A nanobody against prophage pi2 protein 38

A lysine projecting from a helix was the most distinctive residue of the binding site on prophage pi2 protein 38. In the starting complex with a nanobody, it formed a salt bridge with a binder glutamate while aromatic side chains lay against it. Around it were leucines and polar residues, mostly on two helices. Both the structures and the effects of mutation described here came from calculation, and none was measured in the laboratory.

The target sequence was: MKLVEFAELLTETGLIIQYHSFKKGQAPNPPYVVYTAGRPVVQLGDNQQEFKVDTVIVELVTDKKELALEEKLENLLNQSKFFFEKEDETYIDSEELFVVTYSVYLY

The starting nanobody was: EVQLVESGGRLVRTGGSLRLSCAASGDTSSSYAMGWFRQAPGKEREVVAEIALKSGFTWHADFVKGRFTISRDNAKNTVYLQMNSLKPEDTAVYYCAAGKGFFLDGDYDHWGQGTQVTVSS

This is the structural model for those sequences.
């Protein structure tokens, strides 16, 4: 299963890796990574056959802007040959957290 | 317990090349990354290059890109640092380290004794 392979790749970071979410009050101190299944993308071939590409939403969570961690994560994704897009960054005021989001395509 | 032994450090001239070796012994099944660090006198230890043991991903610090290459020989459980185009600024004690991940320098919990590299002008 490609999602399982992707999750195993994330463990090599040494960061805490969590599927979907933490229970209230149990989130670790940053940095950590949260990942979840994204909406599959449908593509059409030249013969009108459709196929689905599964996606993973990856969130890098930090308590300050960590450009070095973003670079290492993006390098990991590039070397893994998974295609990805970097999405917008979000700041969660109530938690004082930065969240950088990536969409990863599991071809 | 993992034990790390570096070798290969010596005196070389500016522009020269050198290969460092790090032999790992003991139970390496729990380690996910190995790396090379260096420390010059009066300076903080800094990461030079890292390699993920399962996937083979490598990372190199900007100050060594194009000159240094980390690699691994799985058959011998050995990690190498190939150093080309050496500069006097590369003079330092070089350490091999191993740990559970390579994103944070603090994740390395096993360290070798270090090997001295000296680059003369």
């Amino acid at each position: 299963m490609k999602l399982v392979e992707f999750a195993e790749l994330l463990t090599e970071t040494g960061l805490i890796i969590q599927y979907h979410s933490f229970k209230k009050g149990q989130a670790p101190n940053p940095p950590y990574v949260v990942y979840t299944a994204g909406r599959p993308v449908v593509q059409l071939g030249d013969n009108q056959q459709e196929f689905k590409v599964d996606t993973v939403i990856v969130e890098l969570v930090t308590d300050k802007k960590e450009l070095a961690l973003e670079e290492k994560l993006e390098n990991l994704l590039n070397q893994s040959k998974f295609f990805f897009e970097k999405e917008d960054e979000t700041y969660i005021d109530s938690e004082e957290l930065f969240v950088v989001t990536y969409s990863v395509y599991l071809y | 317990e993992v034990q790390l032994v570096e070798s290969g450090g010596r005196l070389v001239r500016t522009g020269g090349s050198l290969r460092l070796s790090c032999a790992a012994s003991g139970d390496t099944s729990s380690s996910y990354a190995m790396g090379w660090f260096r420390q010059a006198p009066g300076k903080e230890r800094e990461v030079v290059a890292e390699i993920a043991l399962k996937s083979g991903f490598t990372w190199h610090a900007d100050f060594v890109k194009g000159r240094f290459t980390i690699s691994r020989d799985n058959a011998k459980n050995t990690v190498y640092l190939q150093m080309n185009s050496l500069k006097p600024e590369d003079t330092a004690v070089y350490y091999c380290a191993a740990g559970k991940g390579f994103f944070l320098d603090g994740d390395y919990d096993h360290w070798g004794q270090g090997t001295q590299v000296t680059v003369s002008s």

Residues are numbered sequentially along each chain, without an antibody numbering scheme. Every mutation was made in the nanobody, and each mutant was built on and compared with the current lead, the best design up to that point.

The first mutant changed leucine 53 to phenylalanine in CDR2 and lysine 100 to leucine in CDR3. Leu53 had only grazed the target's Glu12, and Lys100 its Thr11, Glu12 and Gly14. Predicted binding was weaker, and the starting design remained the current lead. The complex could not be modelled reliably, and neither mutation could be singled out as the cause.

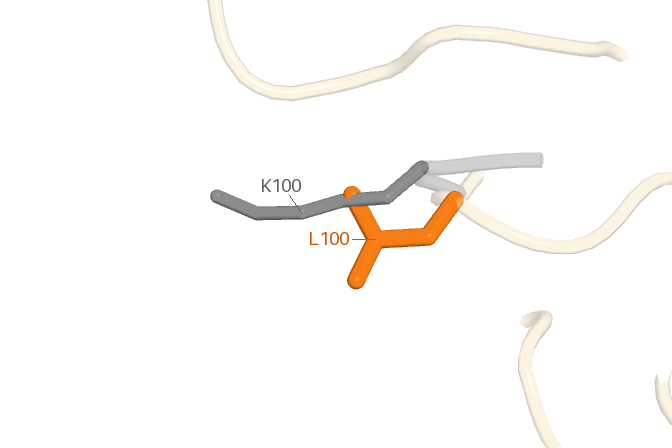
Lysine 100 to leucine, with the old side chain gray and the new one orange; target residues, blue in the close-ups, are too distant to appear here. Each close-up shows one of several predicted models, with close polar atoms joined by dashes; the text counts only contacts that most of the models share.

Next came phenylalanine 103 to isoleucine in CDR3. The ring had rested among the target's Thr13, Leu15, Leu69, Lys72 and Leu73, and its backbone had hydrogen-bonded to that of Thr13. Predicted affinity was lower, so the mutation was dropped. No dependable structure emerged, but a smaller, branched side chain probably filled this largely hydrophobic pocket less well.

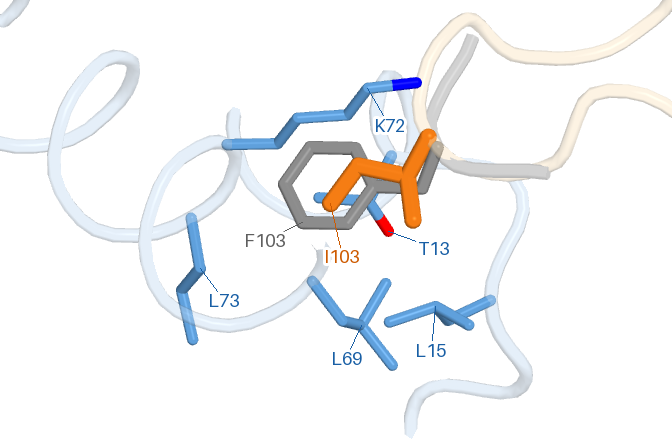
Phenylalanine 103 to isoleucine, among target Thr13, Leu15, Leu69, Lys72 and Leu73.

The mutation of phenylalanine 57 to threonine removed a CDR2 ring that had lain against the target's Leu9, Leu76, Gln79 and Ser80. This mutant was predicted to bind better and became the current lead. The nanobody shifted, setting Thr57 against target Asn75 and Leu76. The binder's Thr58 gained a backbone hydrogen bond to Asn75, and its Trp59 reached target Ala68 and Glu71, while its Lys54 and Ser55 lost their hydrogen bonds to target Glu12. A smaller side chain may have let the loop settle closer to the helix bearing Asn75.

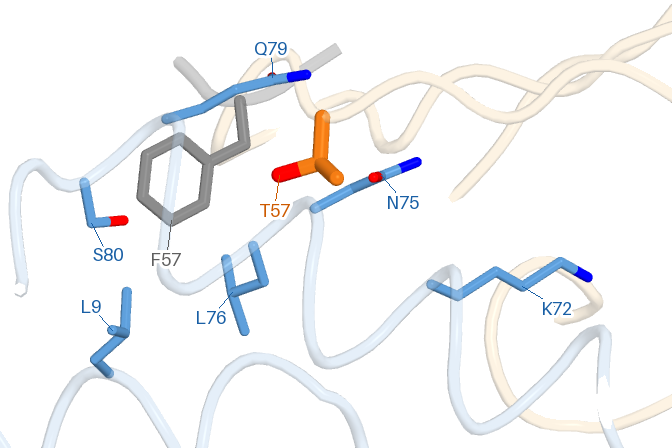
Phenylalanine 57 to threonine, beside target Leu9, Asn75, Leu76, Gln79 and Ser80.

Aspartate 107 to asparagine altered a CDR3 residue that had no lasting contact with the target. Predicted binding was far weaker, and the mutant was set aside. Its placement on the target was uncertain, and the contacts offered no explanation.

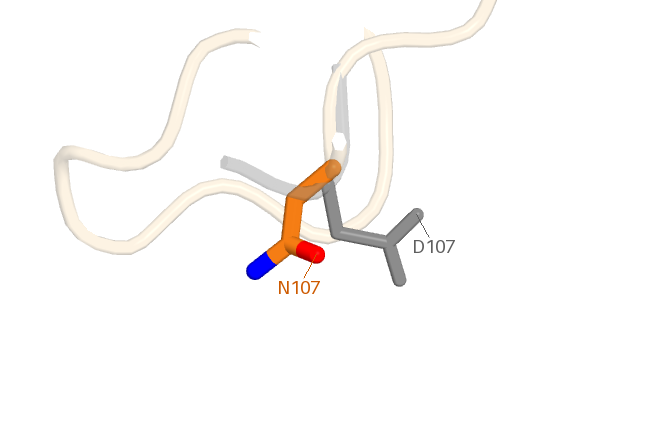
Aspartate 107 to asparagine, overlaid on the earlier pose, with no target residue near enough to draw.

The following mutant combined threonine 57 to valine with aspartate 107 to asparagine. Thr57 had touched the target's Asn75 and Leu76, whereas Asp107 had no steady partner. Together the mutations were expected to help, and both passed into the current lead. The nanobody moved again: Val57 met target Leu76 and Gln79, and Asn107 hydrogen-bonded to the backbone of target Gly14. The binder's Ala52, Lys54 and Ser55 engaged target Glu12, as its Trp59 left Ala68 and Glu71. Only position 57 distinguished this mutant from the preceding one, so valine was much preferred to threonine in the presence of Asn107, plausibly because a methyl suited Leu76 better than a hydroxyl did.

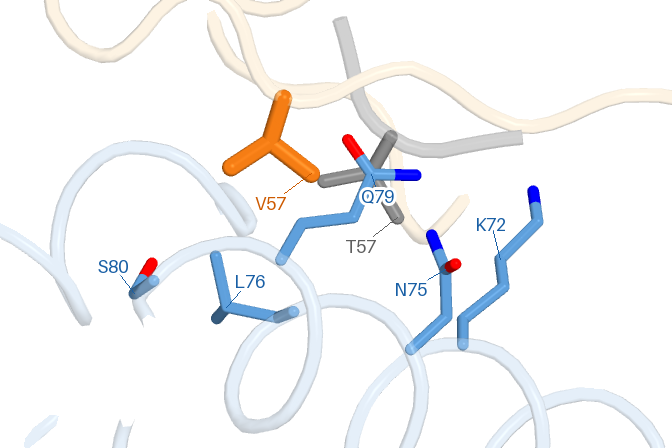
Threonine 57 to valine, beside target Asn75, Leu76 and Gln79.

Alanine 52 to arginine replaced a CDR2 methyl group that had sat against the target's Glu12. The mutation was predicted to be severely damaging and was not kept. No trustworthy model resulted, though there was probably too little room for so long a side chain, even one opposite in charge to the glutamate.

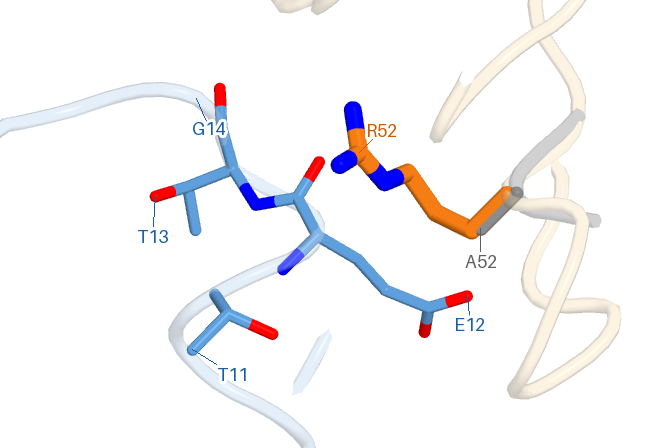
Alanine 52 to arginine, overlaid on the earlier pose near target Thr11, Glu12, Thr13 and Gly14.

Valine 57 to threonine was then paired with lysine 100 to threonine. Val57 had contacted the target's Leu76 and Gln79, and Lys100 had brushed its Thr11, Glu12 and Gly14. Predicted affinity was much lower, and the current lead stood. The binding geometry was unresolved. The result echoed the earlier pairing of Thr57 with Asn107, although the loss of Lys100 may also have contributed.

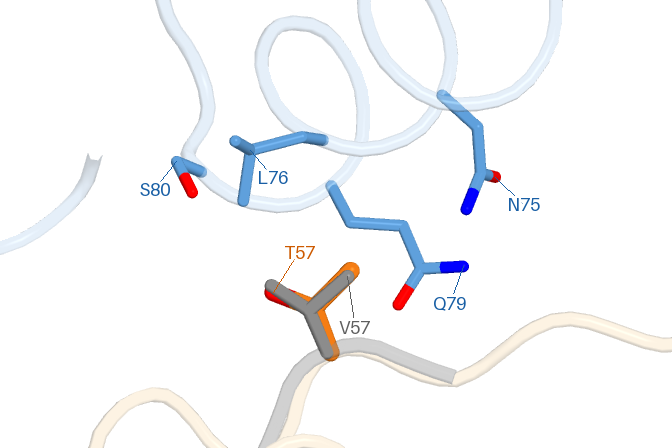
Valine 57 to threonine, overlaid on the earlier pose by target Asn75, Leu76, Gln79 and Ser80.

Another mutant carried tyrosine 32 to glycine in CDR1 and leucine 104 to lysine in CDR3. Tyr32 had just reached the target's Glu12, while Leu104 had leaned on its Leu15 and Pro31. The pair was expected to hurt and was discarded. Lys104 kept the same neighbors, but the binder's Phe102 lost its backbone pairing with target Glu12 and Thr13 and traded packing against Glu12 for Lys72. Either a flexible glycine or a charge beside nonpolar residues could have unsettled CDR3.

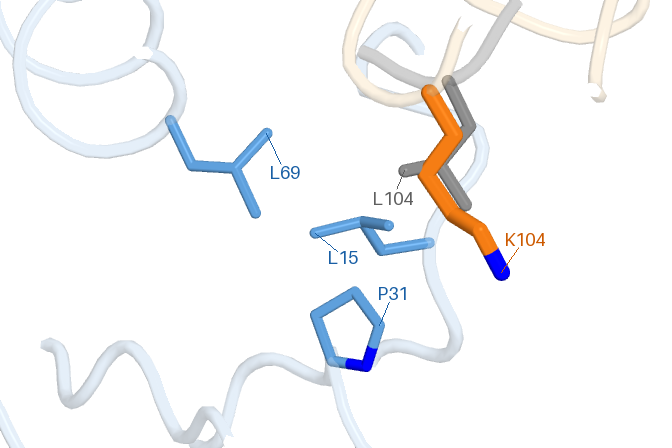
Leucine 104 to lysine, near target Leu15, Pro31 and Leu69.

Valine 57 to asparagine returned to the residue lying against the target's Leu76 and Gln79. This mutant was predicted to bind far worse, so valine stayed. Although the complex could not be placed with confidence, a polar amide seemed a poor partner for the leucine.

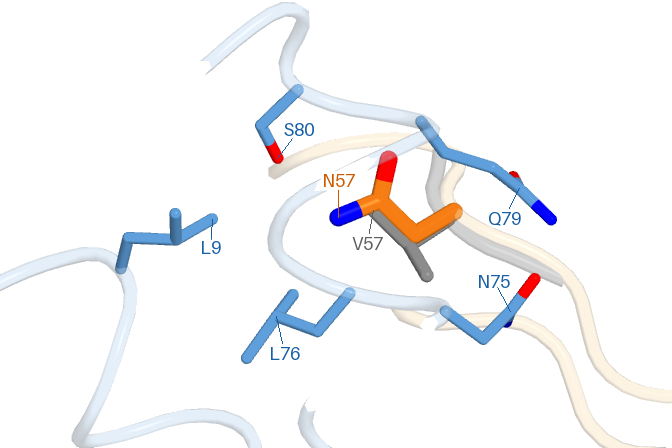
Valine 57 to asparagine, overlaid on the earlier pose by target Leu9, Asn75, Leu76 and Gln79.

Asparagine 107 to glutamate replaced the side chain that had hydrogen-bonded to the backbone of the target's Gly14. The mutation was predicted to be tolerated, with essentially no change, and the current lead kept Asn107. Glu107 found no steady partner, and the nanobody shifted, giving up contacts with target Glu12 for others with Ala68, Asn75 and Gln79. The bond to Gly14 thus appeared dispensable, perhaps because the new contacts compensated.

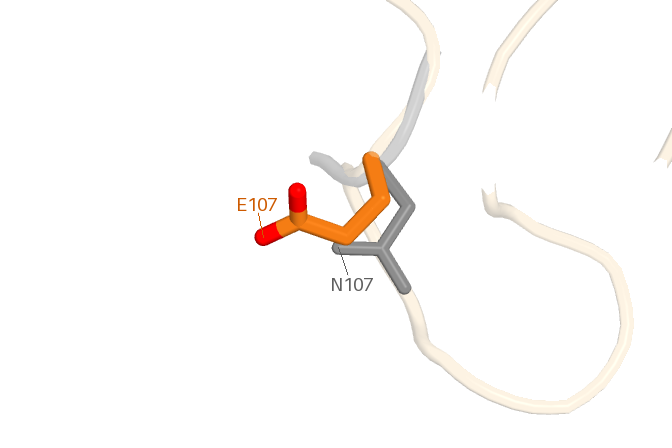
Asparagine 107 to glutamate, with the old binder overlaid on the new pose and no target residue near enough to draw.

In CDR2, serine 55 to asparagine changed a residue that had hydrogen-bonded to the target's Glu12 through both backbone and hydroxyl. Predicted binding was much weaker, and serine was retained. Asn55 bonded to Glu12 through its side chain only, and the binder's Ala52 and Phe102 lost contacts with that glutamate. The larger side chain may have disturbed an arrangement shared by CDR2 and CDR3.

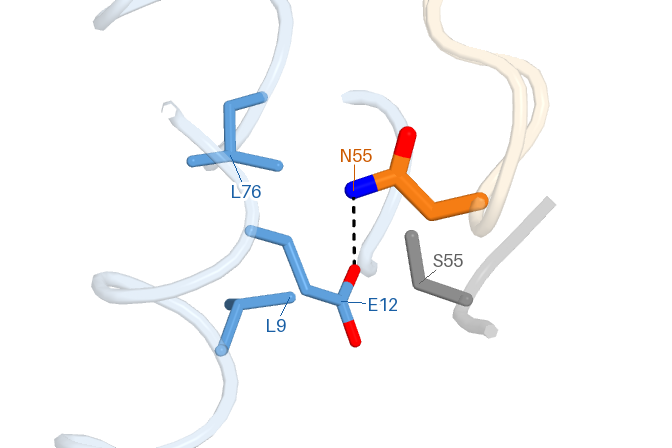
Serine 55 to asparagine, near target Leu9, Glu12 and Leu76.

Phenylalanine 102 to lysine came next. This CDR3 residue had lain against the target's Glu12 and Thr13, with its backbone hydrogen-bonded to theirs and to target Lys72. The mutation was expected to hurt badly and went no further. There was no reliable structure to inspect, but the ring may have held the backbone in place, and a positive charge near Lys72 was probably unwelcome.

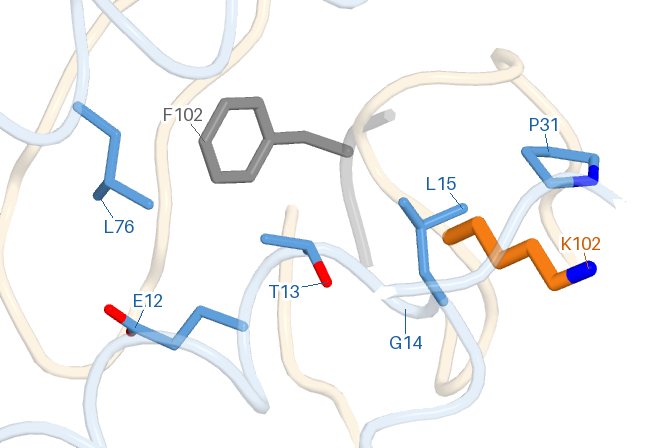
Phenylalanine 102 to lysine, overlaid on the earlier pose by target Glu12, Thr13, Gly14 and Leu76.

Tyrosine 32 to lysine exchanged the CDR1 ring that had made only glancing contact with the target's Glu12. The mutation was predicted to be advantageous and joined the current lead. Lys32 formed a hydrogen bond to target Thr11, suggesting that its flexible chain could bring a donor to a spot the rigid ring had not engaged.

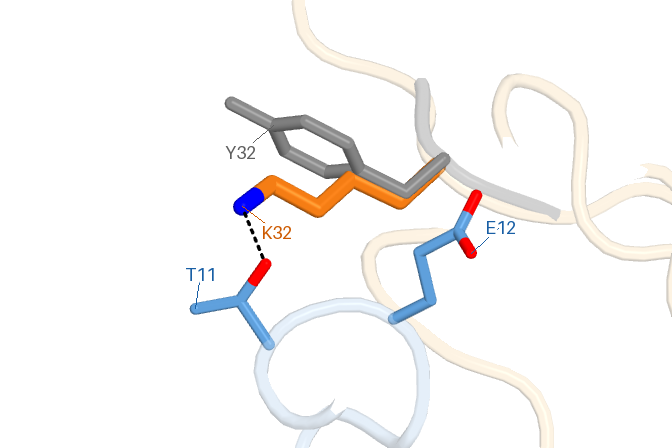
Tyrosine 32 to lysine, beside target Thr11 and Glu12.

Phenylalanine 103 to tyrosine added a hydroxyl to the ring seated among the target's Thr13, Leu15, Leu69, Lys72 and Leu73. Predicted affinity was far lower, and phenylalanine stayed. Tyr103 preserved those contacts and even hydrogen-bonded to the backbone of Lys72 and Leu73, while the binder's Asn107 switched from target Gly14 to Thr13. The contacts alone did not explain the loss. Burying a hydroxyl against a helix, whose backbone is normally already hydrogen-bonded, may have cost more than it returned.

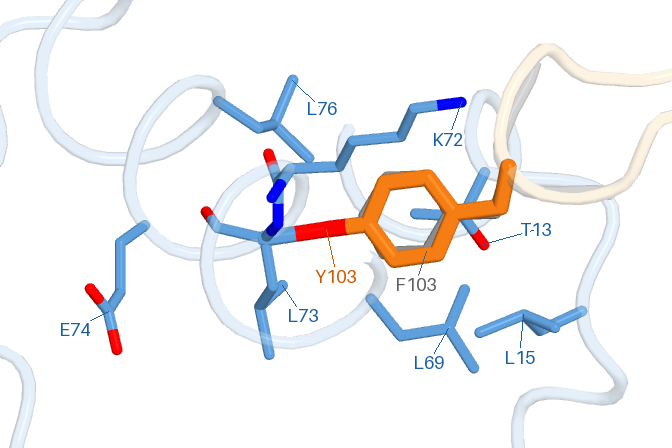
Phenylalanine 103 to tyrosine, among target Thr13, Leu15, Leu69, Lys72 and Leu73.

Serine 55 to histidine was combined with phenylalanine 103 to leucine, altering both a hydrogen-bonding partner of the target's Glu12 and the occupant of its leucine-lined pocket. The mutant was predicted to bind much worse and was rejected. It yielded no convincing complex. Crowding at Glu12 and poorer filling of the pocket were both plausible, but could not be separated.

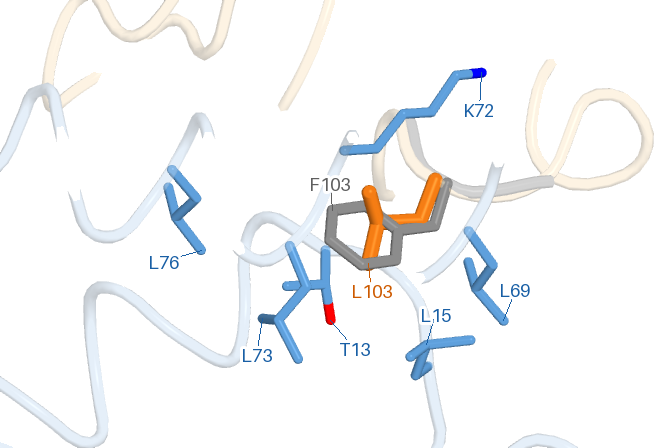
Phenylalanine 103 to leucine, among target Thr13, Leu15, Leu69, Lys72 and Leu73.

Serine 55 to tyrosine again replaced the small residue bonded to the target's Glu12. Predicted binding was far weaker, leaving the current lead unchanged. Tyr55 lay against target Leu9 and Glu12 and kept the backbone hydrogen bond, but the side-chain bond was gone, and the binder's Phe102 no longer rested on target Thr13. Added surface apparently could not replace a short, well-placed hydroxyl.

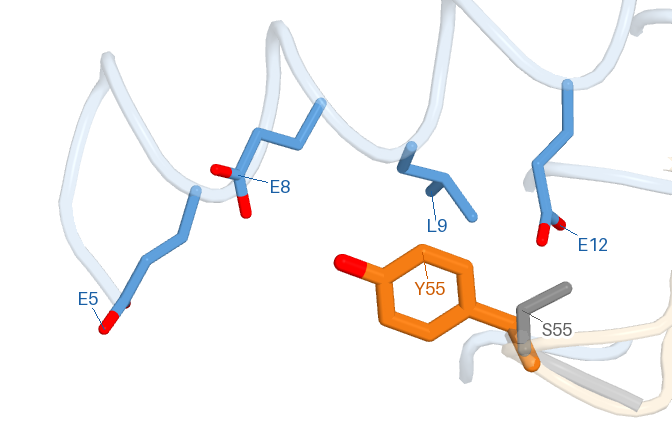
Serine 55 to tyrosine, near target Glu5, Glu8, Leu9 and Glu12.

A further mutant joined valine 57 to histidine with threonine 58 to serine. Val57 had touched the target's Leu76 and Gln79, and Thr58 had hydrogen-bonded to its Asn75 and Gln79. The combination was predicted to be highly damaging, and neither mutation was kept. Its structure remained uncertain. A bulkier, polar residue at 57 may have fitted poorly, but the methyl lost at 58 could also have mattered.

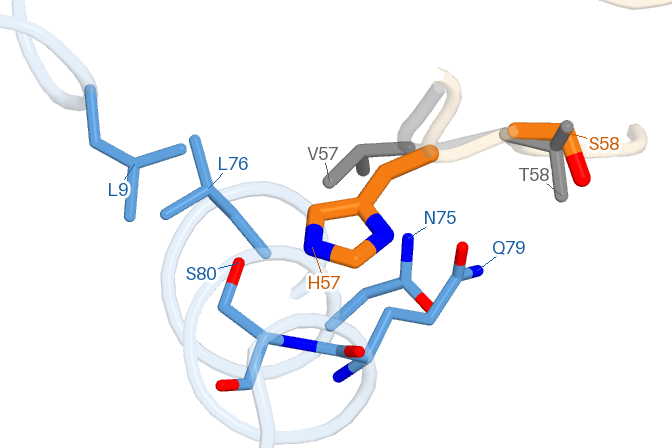
Valine 57 to histidine and threonine 58 to serine, overlaid on the earlier pose by target Asn75, Leu76 and Gln79.

Phenylalanine 103 to histidine put a different ring at the position surrounded by the target's Thr13, Leu15, Leu69, Lys72 and Leu73. Much lower affinity was predicted, and the current lead held. No secure model was obtained, but the smaller, polar imidazole was presumably ill suited to the leucines.

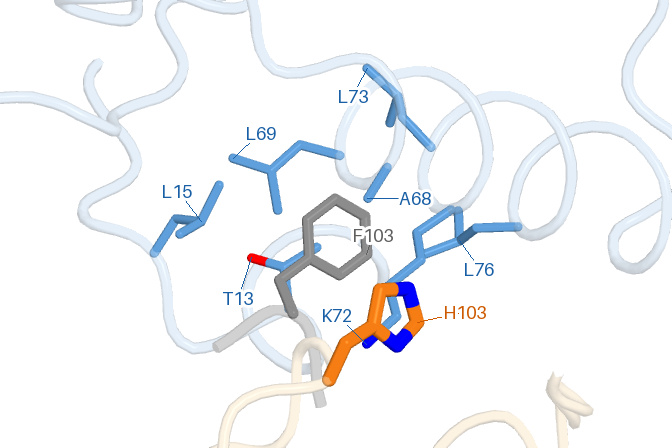
Phenylalanine 103 to histidine, overlaid on the earlier pose among target Thr13, Leu15, Leu69, Lys72 and Leu73.

Glutamate 50 to proline changed the CDR2 residue that had formed a salt bridge with the target's Lys72. The mutant was predicted to bind far worse and was not adopted. Its position on the target could not be established. Proline removed the charge and may also have distorted the backbone, so the loss could not be assigned to the salt bridge alone.

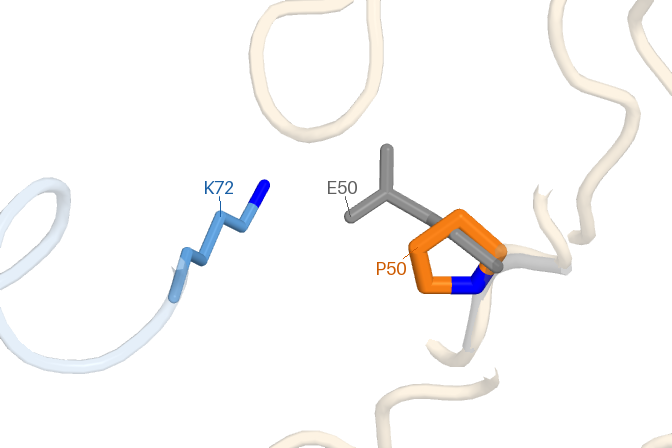
Glutamate 50 to proline, overlaid on the earlier pose beside target Lys72.

The best design overall carried tyrosine 32 to lysine, phenylalanine 57 to valine and aspartate 107 to asparagine. Its predicted binding was far stronger than that of the starting nanobody, and its interface was modelled with confidence.

Its sequence was: EVQLVESGGRLVRTGGSLRLSCAASGDTSSSKAMGWFRQAPGKEREVVAEIALKSGVTWHADFVKGRFTISRDNAKNTVYLQMNSLKPEDTAVYYCAAGKGFFLDGNYDHWGQGTQVTVSS

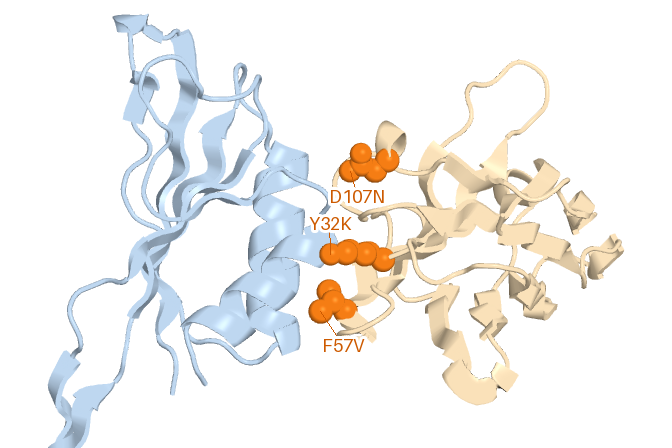
The whole final complex, with the target pale blue, the binder pale orange and the side chains that differ from the start as orange spheres.

Against this target, the predictions favored a nonpolar CDR3 anchor held by backbone hydrogen bonds. The binder's Phe103 occupied the pocket formed by target Thr13, Leu15, Leu69, Lys72 and Leu73, and was preferred to isoleucine, tyrosine and histidine. Beside it, Phe102 paired with the backbone of target Glu12 and Thr13, and Leu104 covered target Leu15 and Pro31.

In CDR2, the predictions favored small residues facing target Glu12, with alanine at 52 and serine at 55, and a compact, nonpolar valine at 57 against target Leu76. The favored design also kept Glu50 opposite target Lys72 and Thr58 bonded to target Asn75 and Gln79. At the edge, lysine at binder position 32 was expected to help, apparently by reaching target Thr11, while position 107 accepted asparagine or glutamate alongside Val57. The changes to avoid in the binder, on these predictions, were added bulk at 52 or 55, a large or polar side chain at 57, proline at 50, lysine at 102, and a polar ring at 103, even one that offered new hydrogen bonds.